# Shaping a minibinder against an MBG domain

The surface covered by our binder consisted of a strand of an MBG domain-containing protein, the loop just after it, and a neighbouring patch near the amino terminus. No experiments were involved: the structures and the effects on binding were all computed predictions.

Here is the target: MINPATYNITAYQGATYDLNMTWAIGGTAVNLTGYTAAMQVKENASSTASVLSLTNGSGITLGGTAGTIAISVSAITMGSATPGNYVYDLELNSGGQVTRLIQGGFAIQAEVTK

And here is the starting binder, 83 residues long: SPGAFPLPGPYIELIFMPDPRLQIYIFIEPDAETMPVQVILDGEQIDLELTPEQVDRVVELWEAGDREALRAYLEEIREEQEQ

In silico complex, binder last:
């Protein structure tokens, strides 16, 4: 299992959040065909409840041979999330081999206009 | 000179590009002290080596939509690195 990259996210309650990334090794995109993906946003690593829970086909789109991973949280979903400072990680799974690609803080800022 | 992006090992490339006049590519290797960043700003390509704190500030300004502040910040860093 490789160490994940670290990247801190700030999102805004009631606004769409999008993040586009590519996983590469030595300048070559990793072929994600057959992979599944999951991303959870929690108060801390030991929490059982998630404020956001994304999977491939539900907030995560994998790009096959392009190695792309698109994260998208709708404004409606983000609007239902309680503001706060959370943590997240993104895991990819290929045949039971789990890789944690990226992790960090996930801040959800409160909206003023409702 | 170009060619500052280290590519031999695993990395994640983050892409921020909904505005064709401002695109940001951030290359994150596990445990790296700094990150290569490529910015396309009004047709100009700017290549920088940023600390994690500088990356956080760049993304914050990008997400806030404050293009003037972001341009000023990037130009400040660029001038420092060209010294």
């Amino acid at each position: 299992m490789i160490n994940p990259a670290t990247y801190n996210i700030t999102a805004y309650q009631g606004a769409t959040y999008d993040l586009n990334m590519t996983w590469a090794i030595g300048g070559t995109a990793v072929n994600l065909t057959g992979y599944t993906a999951a991303m959870q946003v929690k108060e801390n690593a030991s929490s059982t409840a998630s404020v956001l829970s994304l999977t491939n086909g539900s907030g995560i789109t994998l790009g096959g041979t392009a190695g792309t991973i698109a994260i998208s949280v709708s404004a409606i979903t983000m609007g239902s999330a309680t503001p706060g400072n959370y943590v997240y990680d993104l895991e990819l799974n290929s045949g039971g081999q789990v890789t944690r690609l990226i992790q960090g803080g996930f801040a959800i800022q409160a909206e003023v206009t409702k | 000179s170009p060619g500052a992006f280290p590519l031999p090992g695993p990395y994640i490339e983050l892409i921020f590009m909904p505005d064709p006049r401002l695109q940001i590519y951030i290359f994150i290797e596990p445990d790296a002290e700094t990150m290569p960043v490529q910015v396309i700003l009004d047709g100009e390509q700017i290549d920088l080596e940023l600390t994690p704190e500088q990356v956080d500030r760049v993304v914050e300004l990008w997400e806030a939509g404050d293009r003037e502040a972001l341009r000023a910040y990037l130009e400040e860093i660029r001038e420092e690195q060209e010294q």

The binder's first strand paired with the target strand, with backbone hydrogen bonds running from binder Tyr11, Glu13 and Ile15 to target Ala24, Thr22 and Asn20. Its second strand and first helix met target Tyr7. Each variant was made from the best binder so far, which I'll call the working design.

## The paired strand and its surroundings

We begin with Gly9Asn and Glu13His. Binder Gly9, in the opening loop, had a backbone hydrogen bond to target Gly26, as Glu13 did to target Thr22. If these changes were made, the prediction said, the binder would bind far worse. His13 kept its bond, but Asn9 only brushed target Ala24, Ile25 and Gly26. The loop may have needed glycine's flexibility, although neither change was tested alone.

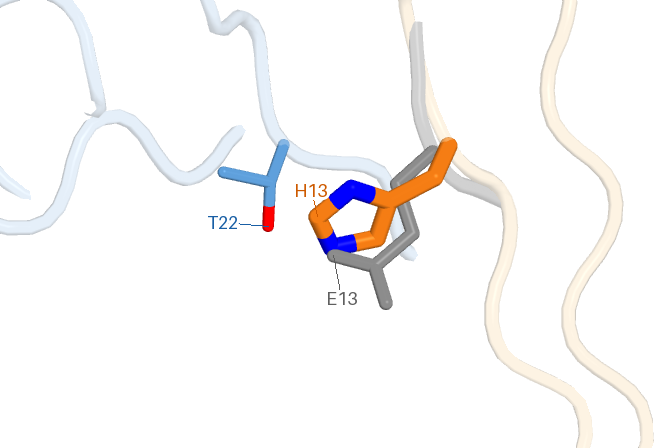
Glu13His beside target Thr22, with the old side chain gray, the new one orange and the target blue. The close-ups each come from a single predicted structure, whose polar contacts are dashed; the text goes by what most predictions agree on, which may be fewer bonds.

Next came Leu7Val, Glu13Trp and Glu63Met. Binder Leu7 and Glu13 had backbone bonds to target Gly26 and Thr22, while Glu63, on the first helix, grazed target Thr10, Tyr12 and Tyr17. Against the working design, predicted binding was far weaker. The binder could not be placed reliably, so no contacts could tell us why.

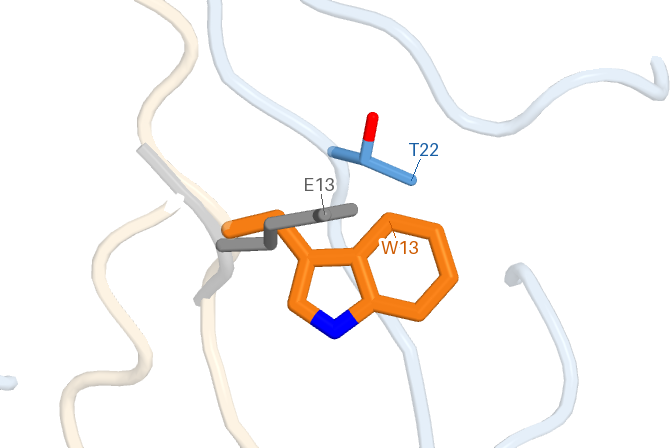
Glu13Trp, shown with target Thr22.

Then consider Tyr11Met with Met35Thr. Besides its backbone bond, binder Tyr11 rested against target Ala24 and Gly27; Met35, on the third strand, had no lasting contact. The prediction: a worse binder. It sat differently, with Met11 just reaching target Asn20 and Thr35 still unengaged. Plausibly, the aromatic ring had helped align the strands.

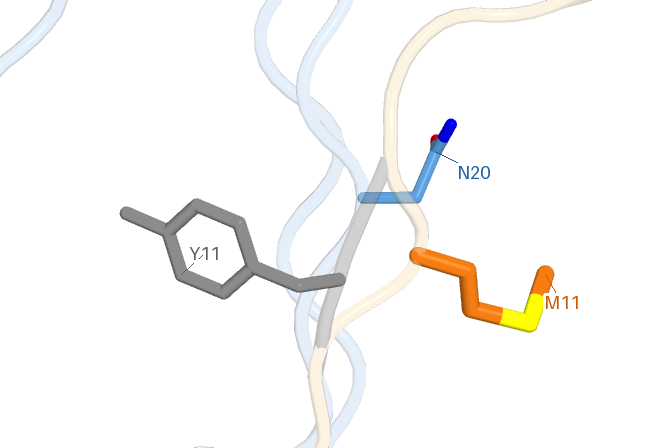
Tyr11Met near target Asn20, with the old binder laid onto the new pose.

Another variant combined Ile12Leu, Glu13Trp and Ile28Tyr. Binder Ile12 nestled among target Ala5, Met21, Trp23 and Leu101, Glu13 paired with target Thr22, and Ile28, on the second strand, covered target Ala5 and Tyr7. With these changes, the binder was expected to bind worse. It shifted: Leu12 met target Tyr7 and Met21 and bonded to the backbone of Asn20, Trp13 lay against target Thr22, and Tyr28 lost steady contact. The isoleucines may have fitted the original arrangement better.

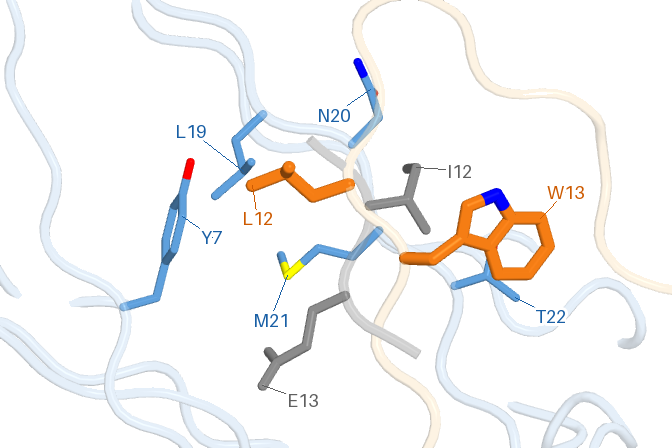
Ile12Leu and Glu13Trp with target Tyr7 and Leu19 through Thr22, the old binder laid onto the new pose.

## The first helix and the strands beside it

Now take Gly3Asn, in the opening loop, and Asp56Glu, on the first helix. Neither original residue touched the target consistently. Compared with the working design, modelled binding was stronger, and both changes were carried forward. Asn3 stayed unengaged, while Glu56 just reached target Asn8. Glutamate's extra carbon may have brought its carboxylate within range of that amide, though the pair was never separated.

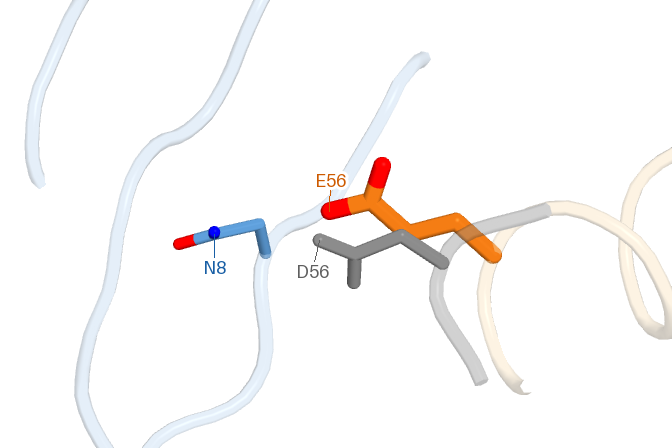
Asp56Glu beside target Asn8.

Glu13Asp, Ile15Ser and Asp31Pro came together. Binder Glu13 paired with target Thr22, Ile15 both paired with and leaned on target Asn20, and the loop residue Asp31 hydrogen-bonded to target Asn3. The computed result: a far worse binder. No dependable placement emerged. Aspartate and serine generally suit strands less well, and proline cannot replace aspartate's side-chain hydrogen bonding, so any of them could have contributed.

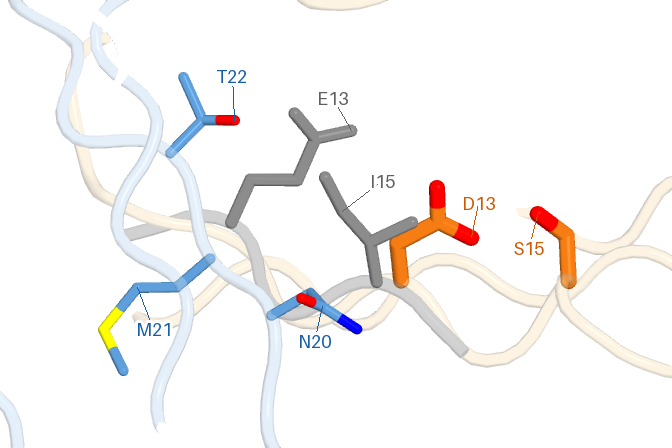
Glu13Asp and Ile15Ser with target Asn20, Met21 and Thr22, the variant laid onto the earlier design's pose.

What about Phe16Leu alone? Binder Phe16, on the first strand, lay against target Leu19. If leucine took its place, binding was predicted to be worse. Leu16 made no steady contact, although binder Leu14 picked up target Met21. The smaller side chain apparently could not span the gap that the ring had filled.

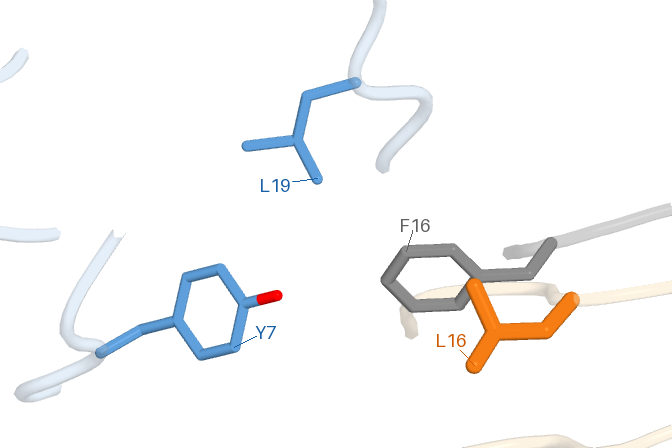
Phe16Leu with target Tyr7 and Leu19.

Pro52Gln replaced a residue on the first helix that had no regular target partner. Set against the working design, it came out stronger in the prediction and was kept. Gln52 lightly touched target Thr6, Tyr7 and Asn8. Its longer polar side chain may have suited that loop, or removing proline may have let the helix settle.

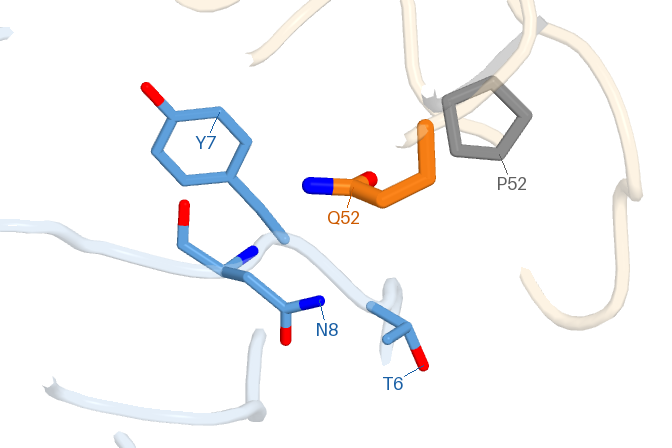
Pro52Gln beside target Thr6, Tyr7 and Asn8.

Further along the helix came Val59Leu, where valine by now only grazed target Tyr7. The modelled outcome: a worse binder. Leu59 pressed more fully against that tyrosine, while binder Ile12 lost target Ala5. The extra bulk perhaps nudged the neighbouring surfaces apart, so closer local contact need not mean a better overall fit.

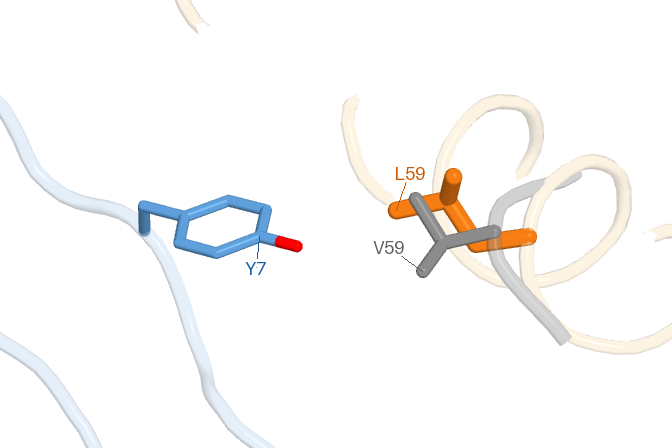
Val59Leu beside target Tyr7.

Glu56Leu revisited the binder glutamate, which in the working design now hydrogen-bonded to target Asn8. With leucine there, the binder was expected to bind worse. Leu56 merely skimmed target Asn8 and Thr10. A hydrocarbon side chain cannot accept a hydrogen bond, which probably accounted for the loss.

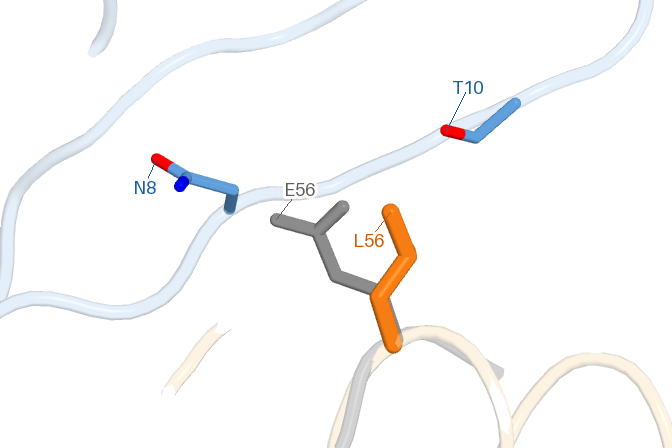
Glu56Leu with target Asn8 and Thr10.

## The second strand and the loop after it

Ile28Val trimmed a carbon from the binder side chain covering target Ala5 and Tyr7. Beside the working design, predicted binding was about equivalent, and isoleucine stayed. Val28 held target Ala5 but not Tyr7, and binder Ile12 again lost target Ala5. That suggests the lost Ile12 contact could not, by itself, explain setbacks elsewhere.

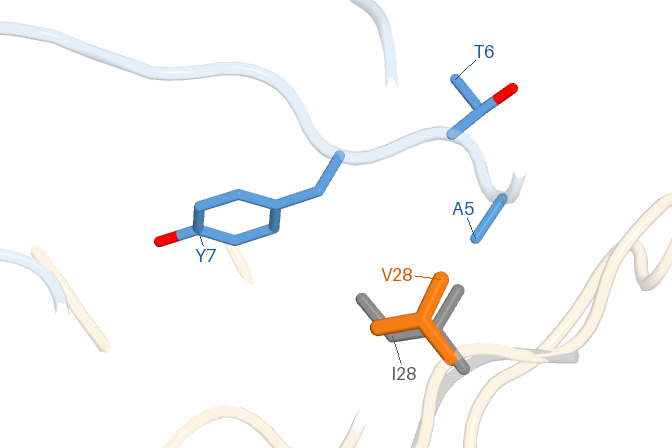
Ile28Val with target Ala5, Thr6 and Tyr7.

Glu29Arg reversed the charge of the adjoining loop residue, which had no lasting contact. The prediction: essentially no change in binding, so it was not adopted. Arg29 found no partner either, presumably leaving its charge too remote to matter.

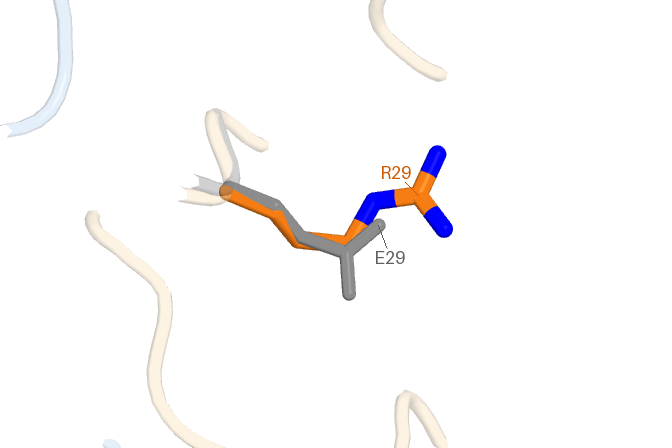
Glu29Arg, with no target residue near enough to draw.

## The opening loop and the start of the first strand

Leu7Gln changed a binder residue that, at this stage, only brushed target Gly26 and Gly27. If glutamine went in, computed binding became far worse. Gln7 brushed the same glycines, and binder Ile12 lost target Ala5. The contacts did not explain so large a drop; perhaps leucine supported the loop's own shape.

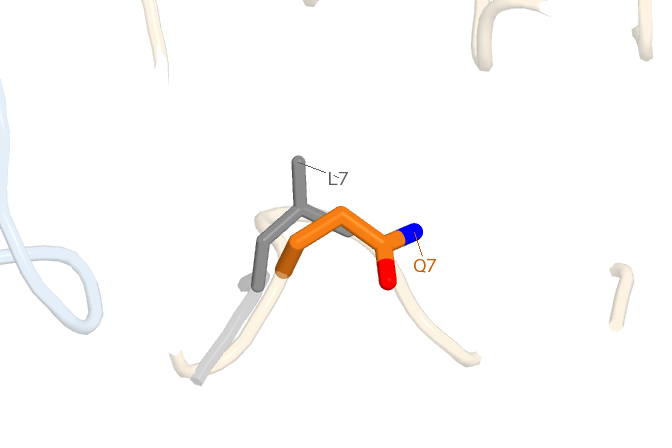
Leu7Gln, with no target residue within drawing range.

Pro10Glu altered the start of the first strand, where proline rested on target Ile2. Relative to the working design, it was predicted to be roughly equivalent, and proline remained. Glu10 lay against target Met1, Trp23 and Ile25 and hydrogen-bonded to that tryptophan, while binder Pro30 gained target Met1. The cost of burying a charge among greasy side chains may have cancelled those gains.

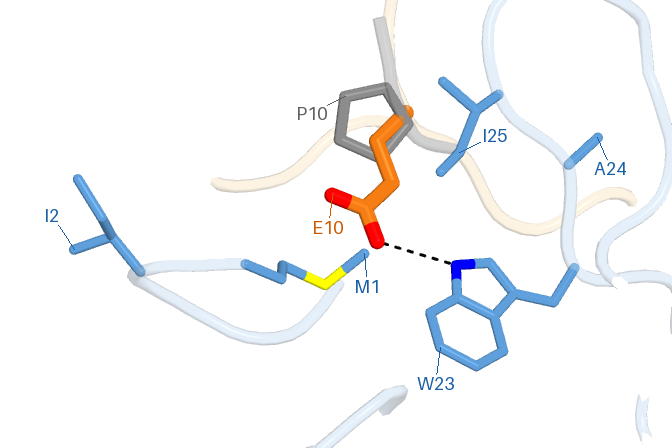
Pro10Glu with target Met1, Ile2, Trp23, Ala24 and Ile25.

Leu7Ser was paired with Met35Leu. Binder Leu7 skimmed target Gly26 and Gly27, and Met35 had no steady partner. The computed verdict: a worse binder. The replacements behaved much like the originals, but binder Ile12 lost target Ala5 and binder Phe16 lost target Leu19. A disturbance may have spread from the loop along the strand, though Met35Leu could have contributed.

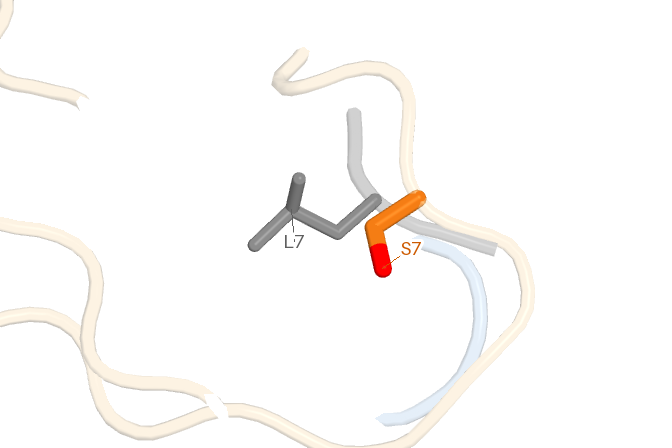
Leu7Ser, with no target residue close enough to show.

Then came Pro10Met, Ile28Phe and Glu56Thr. Binder Pro10 touched target Ile2, Ile28 covered target Ala5 and Tyr7, and Glu56 bonded to target Asn8. With all three changed, the binder was predicted to bind far worse. Met10 added target Trp23 and Ile25, and binder Leu7 gained a backbone bond to target Gly27. However, Thr56 disengaged, Phe28 kept only target Tyr7, and binder Ile12 and Phe16 lost target Ala5 and Leu19, respectively. Crowding by the ring and the missing polar bond were both plausible causes.

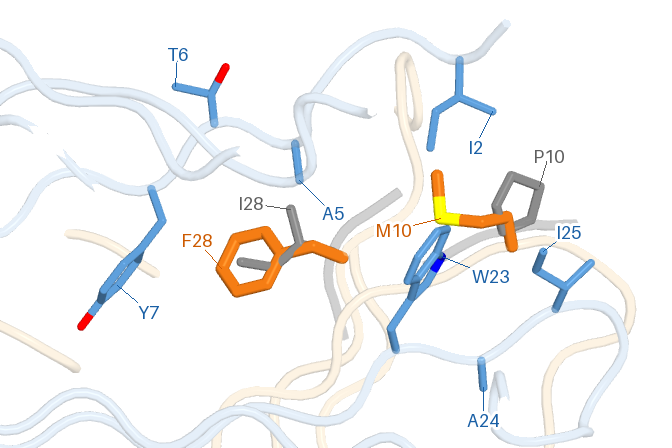
Pro10Met and Ile28Phe with target residues including Ile2, Ala5, Tyr7, Trp23 and Ile25.

## Around the rim of the interface

Met17Glu and Pro18Lys, in the loop after the first strand, arrived with Gln81Asn on the second helix. None of the original residues held a target contact. Versus the working design, predicted binding was stronger, and all three were retained. The new residues also stayed unengaged, yet binder Leu7 regained its backbone bond to target Gly26, and Ile15 settled against target Asn20 and Met21. Any benefit seemed indirect, perhaps from the altered loop letting the strand lie better, and no single change could be credited.

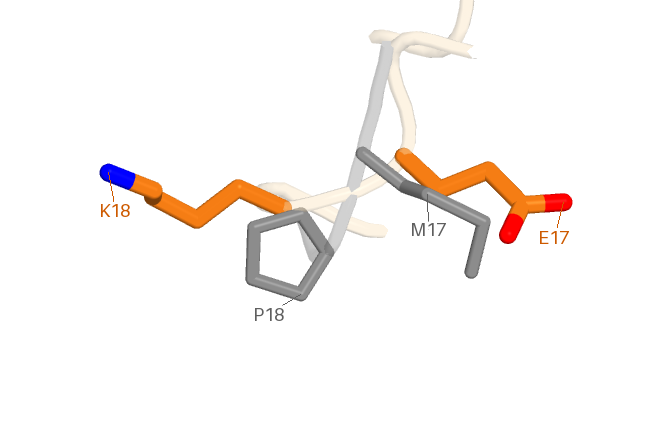
Met17Glu and Pro18Lys, with no target residue near enough to appear.

Consider also Tyr11Phe, Gln52Ile and Glu63Trp. Binder Tyr11 bonded to target Ala24 and rested on it and Gly27. Gln52 grazed target Thr6 through Asn8, and Glu63 grazed target Thr10, Tyr12 and Tyr17. The prediction: a far worse binder. Trp63 lay against target Tyr12 and Tyr17, but Phe11 touched target Thr22 and Ala24 without the backbone bond, and Ile52 brushed only target Thr6. Binder Leu7, Ile12 and Ile15 lost their holds on target Gly26, Ala5 and Met21, respectively. Loosened strand pairing probably outweighed the new aromatic contact, whichever change caused it.

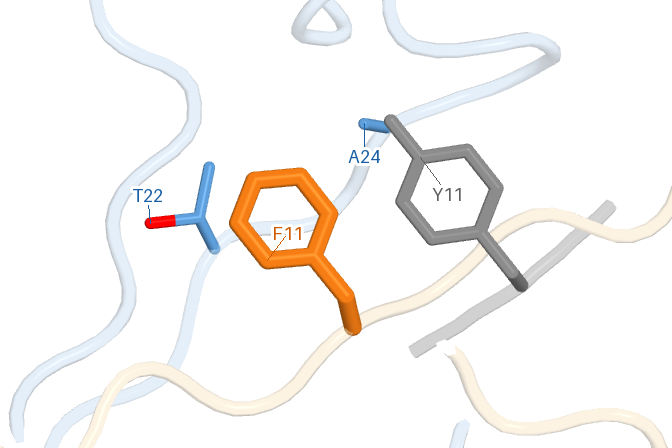
Tyr11Phe with target Thr22 and Ala24, the old binder laid onto the new pose.

## The whole interface

The best design overall carried Gly3Asn, Met17Glu, Pro18Lys, Pro52Gln, Asp56Glu and Gln81Asn. It was predicted to bind far better than the start, and its interface was modelled with confidence.

Here is its sequence: SPNAFPLPGPYIELIFEKDPRLQIYIFIEPDAETMPVQVILDGEQIDLELTQEQVERVVELWEAGDREALRAYLEEIREENEQ

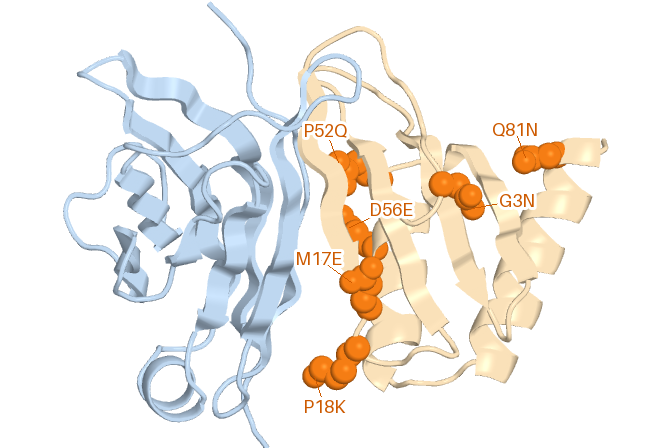
The final complex, with the target pale blue, the binder pale orange and side chains that differ from the start as orange spheres.

So what did this target want? The predictions favored preserving the backbone pairing from binder Leu7, Gly9, Tyr11, Glu13 and Ile15 to the target stretch between Asn20 and Gly26. They favored well-fitted hydrophobic side chains alongside it: Ile12 in the cluster around target Met21 and Trp23, Leu14 and Val55 on target Tyr7, and the ring of Phe16 on target Leu19. Binder position 28 accepted isoleucine or valine, and position 59 preferred valine to leucine.

Facing the target's amino-terminal loop, the favored binder residues were polar: Asp31 at target Asn3, Gln52 near target Thr6 through Asn8, and Glu56 bonding to target Asn8. The preferences at binder positions 9, 11, 12, 13, 15 and 31 were less certain, resting on combined changes, and positions 14 and 55 were never varied.

The predictions argued against replacing binder Leu7, shrinking Phe16 or making position 56 hydrophobic, and more tentatively against aromatic rings at positions 13 and 28. They favored adjustments around the edges that left the paired strand seated, over extra bulk that gained one contact while loosening others.